# Editing an antibody Fv against NHP2-like protein 1

## The starting interface

The starting design is an antibody Fv whose heavy chain (HC) and light chain (LC) meet around a helix of NHP2-like protein 1. Every structure and outcome here is a model's prediction, and none is a binding measurement.

Target: LPYPTTTTHTHAHRDVEQEVNPKAYPLADAQLSKTILDLVQQASNYKQLRKGANEATKTLNRGLAEFIVMAADAEPLEIILHLPLLCEDKNVPYVFVRSKQALGRACGVSRPVIATSVTIKEGSQLKPQIQSIQQAIERLLV

Starting design: VH: EVQLVESGGGLVQPGGSLRLSCAASGFTIKDHRMSWVRQAPGKGLEWVATIGGRYRRKYYLDSVKGRFTISRDSSKNTLYLQMNSLRAEDTAVYYCAPTSVEAFDYWGQGTLVTVSS VL: DIQMTQSPSSLSASVGDRVTITCKASQNVNYLFAWYQQKPGKAPKTLIYLNDKLQTGVPSRFSGSGSGTDFTLTISSLQPEDFATYFCLQLVFFEVTFGQGTKVEIK

In silico complex, binder last:
Amino acid sequence: LPYPTTTTHTHAHRDVEQEVNPKAYPLADAQLSKTILDLVQQASNYKQLRKGANEATKTLNRGLAEFIVMAADAEPLEIILHLPLLCEDKNVPYVFVRSKQALGRACGVSRPVIATSVTIKEGSQLKPQIQSIQQAIERLLV
Amino acid sequence: EVQLVESGGGLVQPGGSLRLSCAASGFTIKDHRMSWVRQAPGKGLEWVATIGGRYRRKYYLDSVKGRFTISRDSSKNTLYLQMNSLRAEDTAVYYCAPTSVEAFDYWGQGTLVTVSS
Amino acid sequence: DIQMTQSPSSLSASVGDRVTITCKASQNVNYLFAWYQQKPGKAPKTLIYLNDKLQTGVPSRFSGSGSGTDFTLTISSLQPEDFATYFCLQLVFFEVTFGQGTKVEIK
């Protein structure tokens, strides 16, 4: 299991997007983030994606969510913090990526997106990739 | 029938330890987010700790972090709170409950912990 | 941290009265808001969850409303069994924050 590593950057001025609220947990590393965002883009193309915190909430309540992706730089973060709670209650994997801009691009829109739901679709060609991502997220949530 | 029974409370000196138990029947505790909530005599409710259902993530009130440990034993369907380095302000009735956003309205009857010289 | 401020801290009312209790959160808690009832010597009991949904077995005279930071519990016609202390709470993350309570007493 990966351990979080505290890295001290004594002199670098980090821009606001690099400061991560501890409540944005679990946070995907760069490699996993790329894989997640690629799958989000494919889910959009296969019409297996809902965008926005309200739409994600609806899919969770209806039992339609495969996993939830959130942006750690949502401002304020509190507007999406009910999603981890719902995911735990519904046994749905969830993960944060760093950038709402990147998530928006993966969703195929020109604006930031702070939460998405990759949805269940019977016979989906994406099922192997979805299952792989679900397993990767579950290892982070241990 | 759903039932939660807390036990393990008692009188203890400051600096001492107690282990609280919450035995559940009628549902499987590993499937639910479970919490300990306490109430000092004559005071309001205060959340103490939570353990996640599926993922077993643990969360604590800042003032108990490092002193208290929430855990569960799925084979006994029992939730625990190990309390170390007890202080007078920890004196309270301790309740266990599922703390889901869905309605799940079962609380135990509570177990009294008194920390006094 | 999110603070929950209830008003009033106590009130006196007669059977049949309409009772309103308010709760203000220091930050937006969306709909992750609940109301609990507690009688002396008893564990708390959920009345309202997810802001406005009635728990099973709770009479329809109880209702919850509001959004964001301002929330209200209403008892439309107070009954003898409703004299109790009422708490609001929020579940923004895995942390729970309770209001200080509102005691509803017989006038």

Numbering runs sequentially along each chain. Antibody residues are marked HC or LC, and unmarked residues belong to the target.

The helix presents a greasy face (Leu81, Pro84, Leu85) followed by charged residues (Glu88, Asp89, Lys90). LC CDR3 covers the greasy face, HC Arg33 and HC Glu102 pair with Asp89 and Lys90, and HC CDR2 reaches toward Asn91 and Glu138.

## The loops around the helix

The first design combines LC Y31F, L32F and F93I. The original residues rest on Thr57, His82 and the Lys23/Leu81/Pro84 patch, respectively. It scores below the start. No reliable pose emerges, so the cause is unclear.

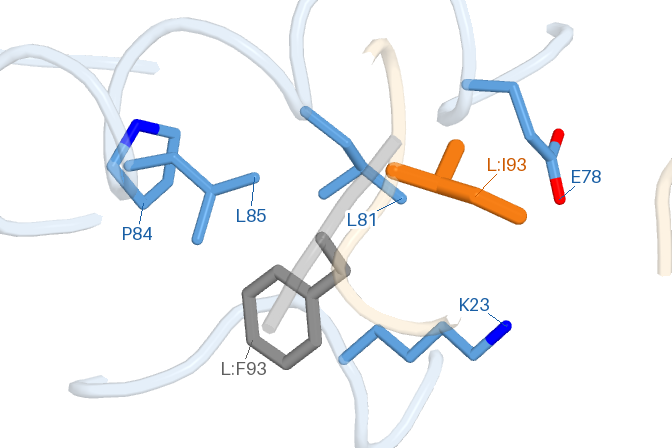
LC F93I near Lys23, Leu81 and Pro84, with the old side chain gray, the new one orange and target residues blue. Dashes in these pictures mark polar contacts in a single prediction; a bond that most other predictions lack is treated as absent in the text.

Next come HC R54S, Y55F and S100T. HC Arg54 bonds with Asn91 and Glu138, HC Tyr55 lies against Glu88, Glu138 and Leu141, and HC Ser100 grazes Asp89. The result falls below the start, with an uncertain pose. Losing the arginine's salt bridge may contribute.

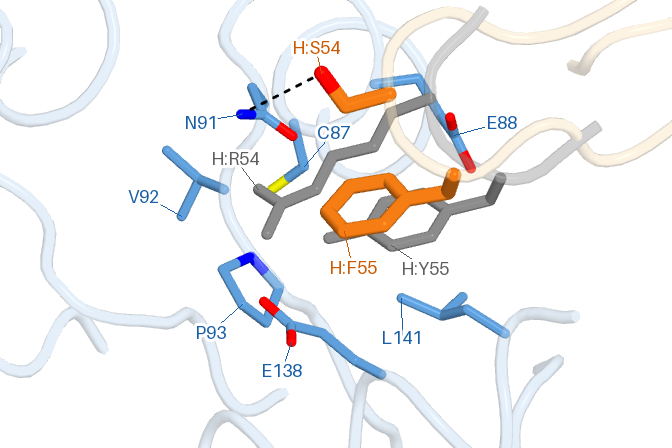
HC Y55F and R54S beside Glu88, Asn91, Glu138 and Leu141.

HC R33L replaces an arginine holding Leu85 and Asp89, HC S100T alters the serine near Asp89, and LC F94W enlarges a ring lying over Pro84, Leu85 and Glu88. This design scores below the start and cannot be placed confidently. Leucine cannot pair with an acid, which is one possible cost.

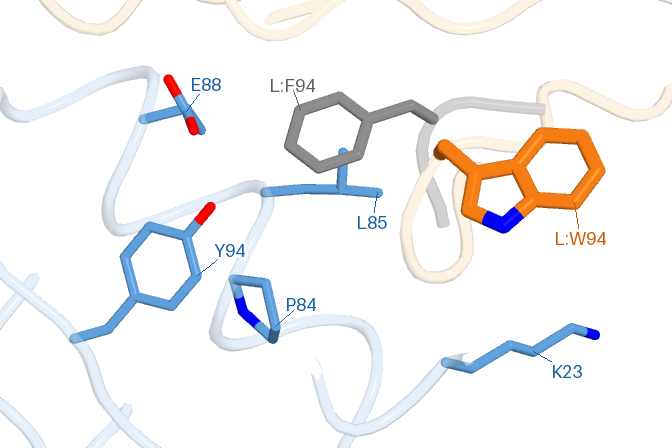
LC F94W near Pro84, Leu85 and Glu88.

HC R54F removes the link to Glu138, LC V92Y replaces a valine skimming Glu78, Leu81, His82 and Leu85, and LC F94Y adds a hydroxyl to the ring over Pro84. The combination scores below the start. Its pose is too uncertain to single out any edit.

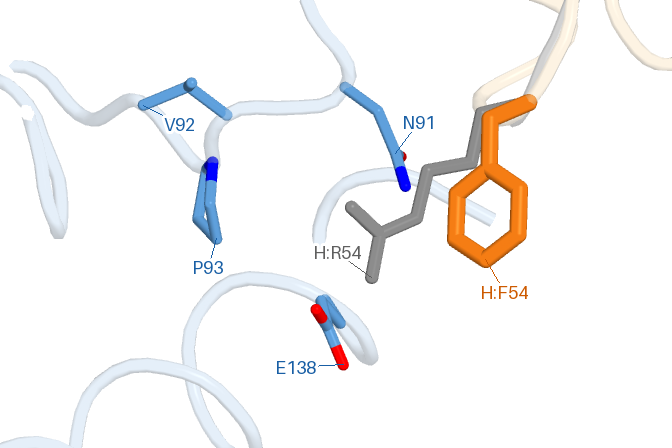
HC R54F beside Asn91, Val92, Pro93 and Glu138.

HC Y55H, HC S100L and LC E95D change a ring against Leu141, the serine near Asp89 and a salt bridge to Lys23. This design lands below the start, without a dependable pose. The shorter aspartate might struggle to reach the lysine.

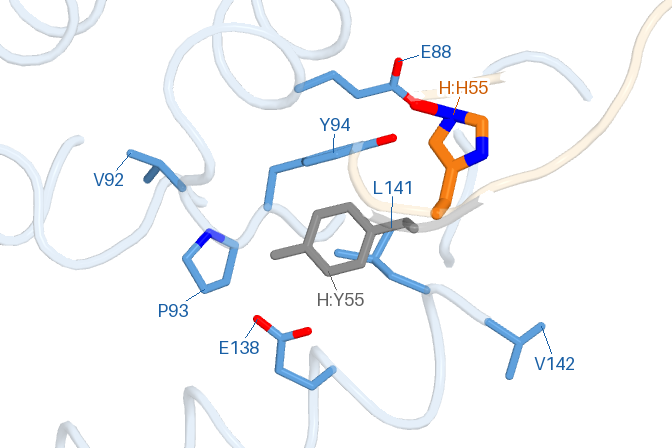
HC Y55H near Glu88, Glu138 and Leu141.

## Around Glu88 and Asp89

HC G53K adds a side chain where glycine only brushes Glu88, and LC F93Y adds a hydroxyl to the ring on Lys23, Leu81 and Pro84. The pair scores above the start and becomes the best design so far. HC Lys53 hydrogen-bonds to the backbones of Glu88 and Asp89, while LC Tyr93 keeps the ring's contacts and bonds to the Lys23 backbone. HC Arg33 also gains a salt bridge with Glu88. Either edit may help, and a positive charge plausibly suits this acidic patch.

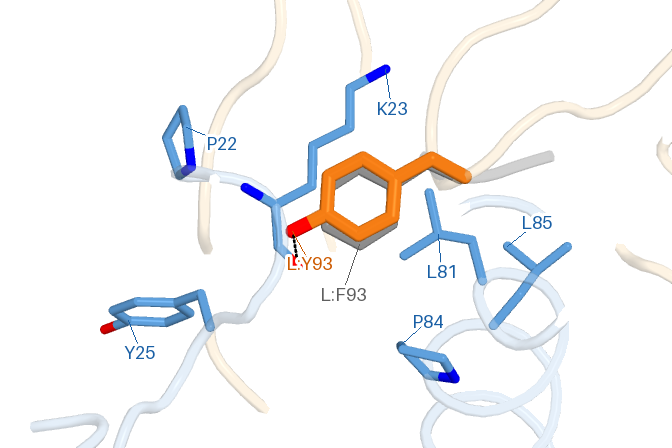
LC F93Y beside Lys23, Leu81 and Pro84.

With both carried forward, HC G52E, HC R54T and LC F94R replace a glycine near Glu88, the partner of Glu138 and the ring over Pro84 and Leu85. The design scores far below the best so far. HC Glu52 presses against Glu88, which loses contacts with HC Arg33 and HC Lys53. HC Thr54 only grazes Asn91, and LC Arg94 turns to the target's Tyr94. Charge repulsion and lost hydrophobic cover are likely costs.

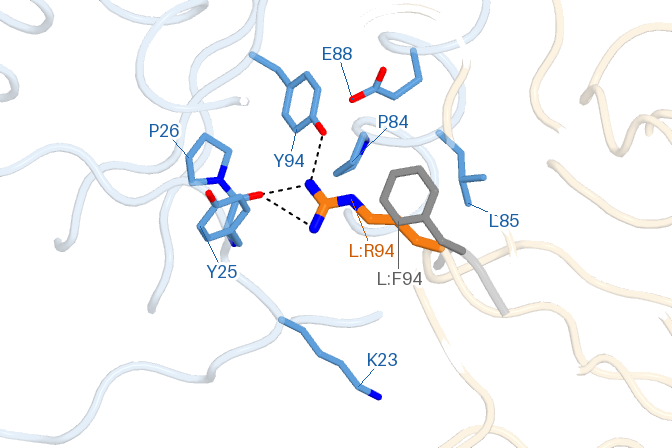
LC F94R among Pro84, Leu85, Glu88 and the target's Tyr94.

HC R33F exchanges the arginine bridging Glu88 and Asp89, HC G52S extends the glycine near Glu88, and LC L32F enlarges a leucine just reaching Leu85. The outcome is far below the best design so far. HC Ser52 bonds to Glu88 and LC Phe32 meets His82, but HC Phe33 lies against both acids without balancing their charge, probably a poor trade.

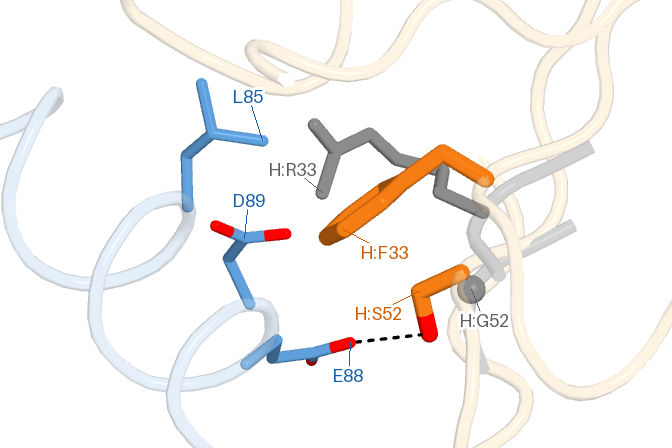
HC R33F and G52S beside Leu85, Glu88 and Asp89.

HC R33G deletes that same arginine side chain, alongside LC Q27E, at the fringe of Glu78, and LC Y93M, which replaces the tyrosine bonded to Lys23. Together they score far below the best design so far. HC Gly33 and LC Glu27 make no lasting contact, and LC Met93 keeps Leu81 and Pro84 but loses Lys23. The missing salt bridges are again a likely factor.

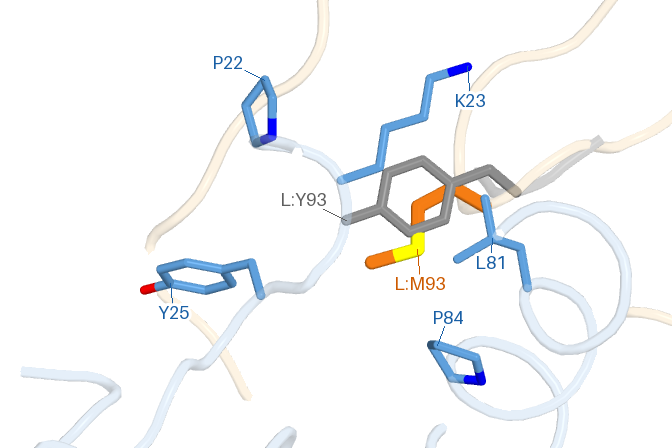
LC Y93M near Lys23, Leu81 and Pro84.

HC V101P changes a valine that touches Leu85 and Leu86 and bonds through its backbone to Asp89. HC E102I removes the partner of Lys90, and LC L91V shortens a side chain on Leu85. This design scores about level with the best so far and is not kept. Proline, lacking a backbone NH, only brushes Asp89, HC Ile102 has no steady partner, and LC Val91 still meets Leu85. The contacts do not explain why these losses cost so little.

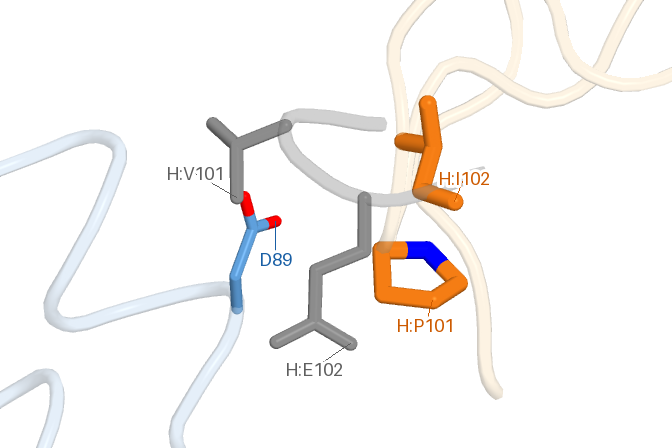
HC V101P and E102I near Asp89, with the old binder laid onto the new pose.

## HC CDR2 and LC CDR3

HC G52S, HC R54F and LC V92Y alter the glycine near Glu88, the arginine paired with Glu138 and a valine that now has no steady contact. The design scores above the best so far and takes its place. HC Phe54 nestles against Glu88, Asn91, Val92 and Tyr94, and its backbone bonds to Glu88. HC Tyr55 gains contacts with Pro26 and the Tyr94 backbone. LC Tyr92 lies along Leu81 and bonds to His82 and the Glu78 backbone, while HC Ser52 stays marginal.

The rings plausibly fill unused surface. All three edits appeared earlier in lower-scoring designs, so their value seems to depend on the surrounding residues.

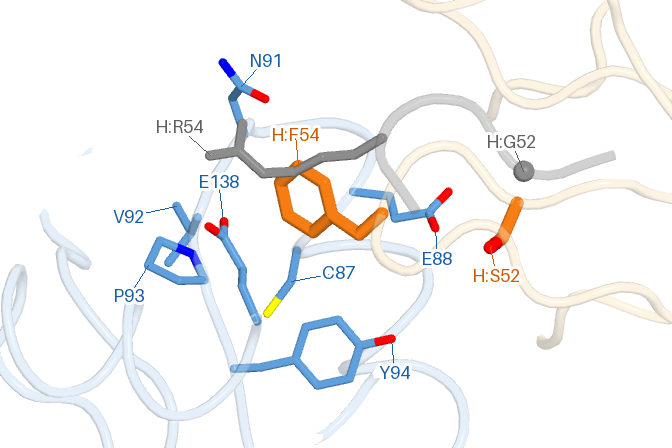
HC R54F and G52S near Glu88, Asn91, Val92 and Tyr94.

On this new base, HC Y55K replaces the ring against Pro26, Tyr94, Ile137 and Leu141. HC S100D changes the serine near Asp89, and LC Y93F removes the hydroxyl near Lys23. The result drops far below the best design so far. HC Lys55 finds no stable partner, HC Asp100 brings a like charge to Asp89, and LC Phe93 leaves Lys23 for Glu78 while keeping Leu81. Lost packing and repulsion probably add up.

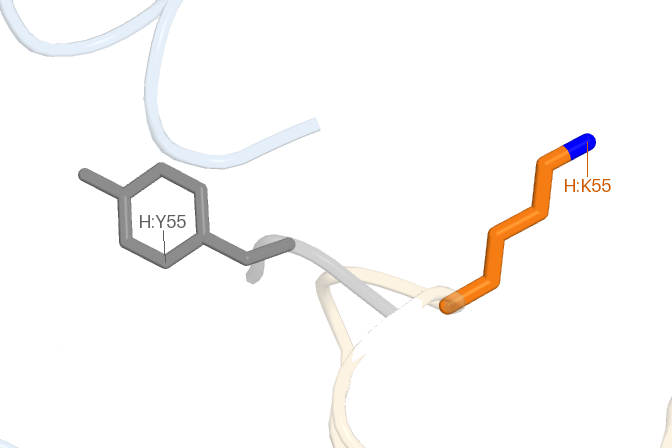
HC Y55K with the old binder laid onto the new pose and no target residue close enough to draw.

HC R33W, HC S52G and LC Y31Q replace the partner of both acids, the serine grazing Glu88 and a tyrosine now bonded to Asn61. This design scores below the best so far. HC Trp33 touches only Glu88, and the other new residues hold no steady contact. As before, the neutral substitute for HC Arg33 forfeits its salt bridges, a likely cost.

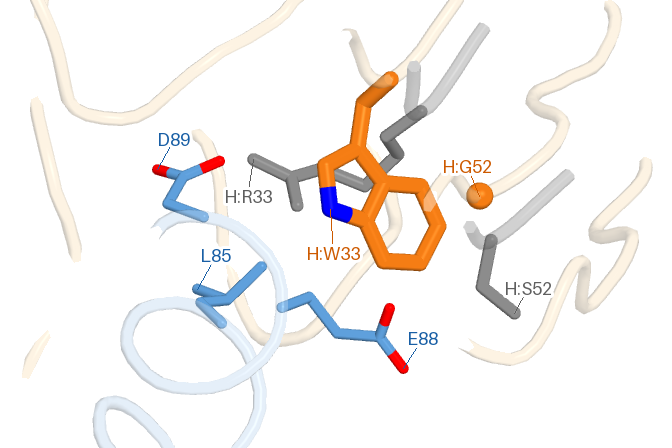
HC R33W and S52G beside Leu85, Glu88 and Asp89.

HC S52D and LC E95P change residues lightly touching Glu88 and Lys23, respectively. The pair scores far below the best design so far, and the pose becomes unreliable. An acid at HC 52 may again repel Glu88, though proline could also distort LC CDR3.

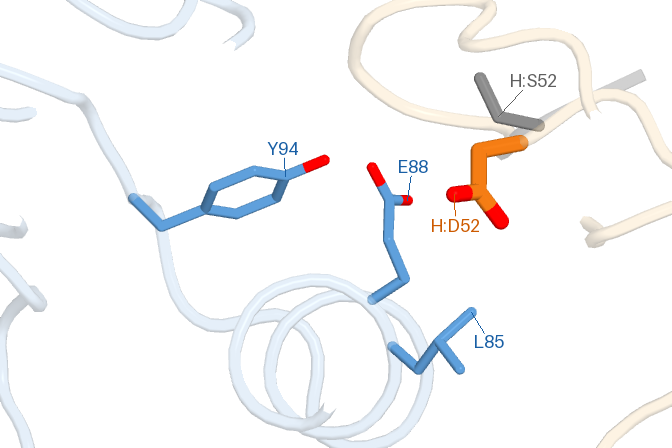
HC S52D near Leu85, Glu88 and Tyr94.

HC F54Y and Y55K alter both rings against Tyr94, and LC Y93T shrinks the residue on Lys23 and Leu81. The design comes in below the best so far. HC Tyr54 reaches Leu141 but loses Asn91, Val92 and the backbone bond to Glu88. HC Lys55 only skims Val142, and LC Thr93 only skims Leu81 and Leu85. Lost aromatic packing is a plausible cause.

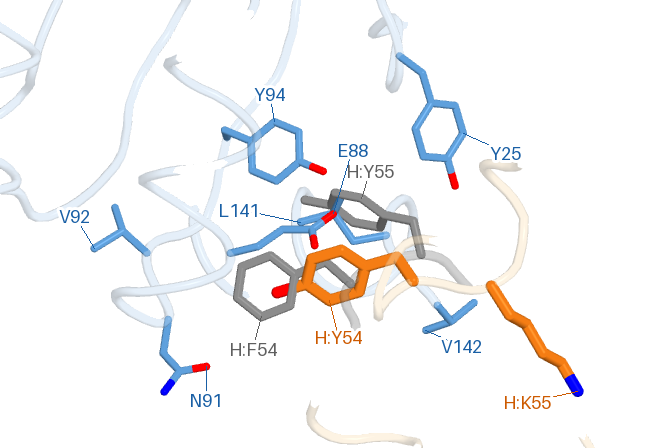
HC F54Y and Y55K near Glu88, Tyr94, Leu141 and Val142.

## HC CDR3 and the periphery

HC R57K replaces an arginine touching Tyr25 and bonded to the Pro22 backbone. HC V101T adds a hydroxyl to the position against Leu85 and Asp89, and LC N51A trims a residue with no steady contact. This design scores above the best so far and is kept. HC Thr101, shaped much like valine, preserves those contacts and adds a side-chain hydrogen bond to Asp89. HC Lys57 retains only Tyr25, LC Ala51 stays clear of the target, and LC Tyr93 loses its Lys23 bond. The threonine's bond may explain the gain, but no design isolates it.

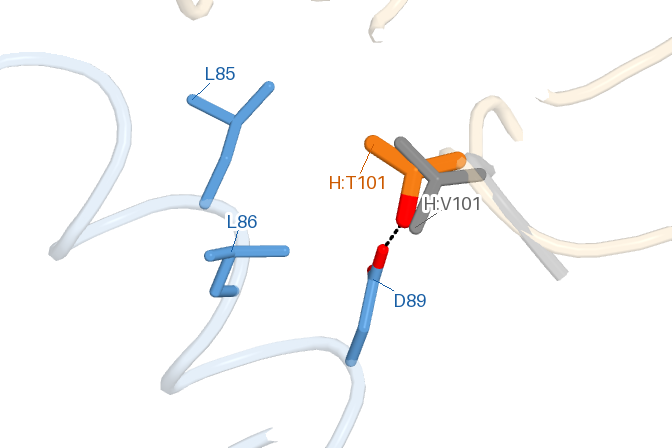
HC V101T beside Leu85, Leu86 and Asp89.

## What the target wants

The overall best design carries HC G52S, G53K, R54F, R57K and V101T with LC N51A, V92Y and F93Y. It scores far above the start, and its predicted interface is confident.

Final design: VH: EVQLVESGGGLVQPGGSLRLSCAASGFTIKDHRMSWVRQAPGKGLEWVATISKFYRKKYYLDSVKGRFTISRDSSKNTLYLQMNSLRAEDTAVYYCAPTSTEAFDYWGQGTLVTVSS VL: DIQMTQSPSSLSASVGDRVTITCKASQNVNYLFAWYQQKPGKAPKTLIYLADKLQTGVPSRFSGSGSGTDFTLTISSLQPEDFATYFCLQLYYFEVTFGQGTKVEIK

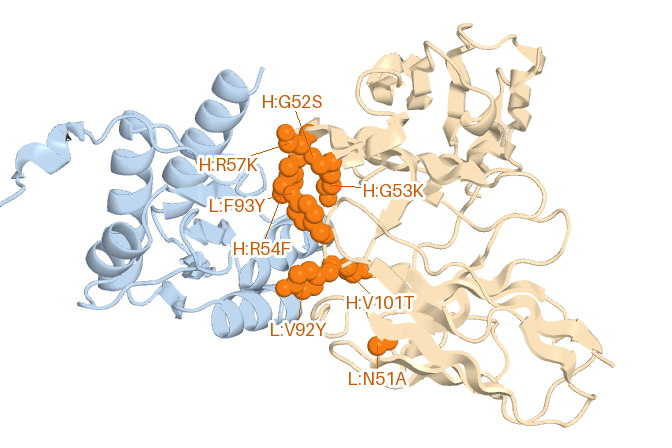
The whole final complex, with the target pale blue, the binder pale orange and side chains that differ from the start as orange spheres.

The predictions favor positive charge and hydrogen-bond donors around Glu88 and Asp89: arginine at HC 33, lysine at HC 53 and threonine at HC 101. They favor aromatic rings on either side. Phenylalanine at HC 54 and tyrosine at HC 55 cover the surface around Val92, Tyr94 and Leu141. Tyrosines at LC 92 and 93 and phenylalanine at LC 94 cover the helix from Glu78 to Glu88.

They disfavor acids at HC 52 or HC 100, removing HC Arg33, and swapping the rings at HC 55, LC 93 or LC 94 for non-aromatic side chains. The salt bridges to Glu138 and Lys90 appear more dispensable. Since every design combines edits, these preferences remain inferences from predicted structures.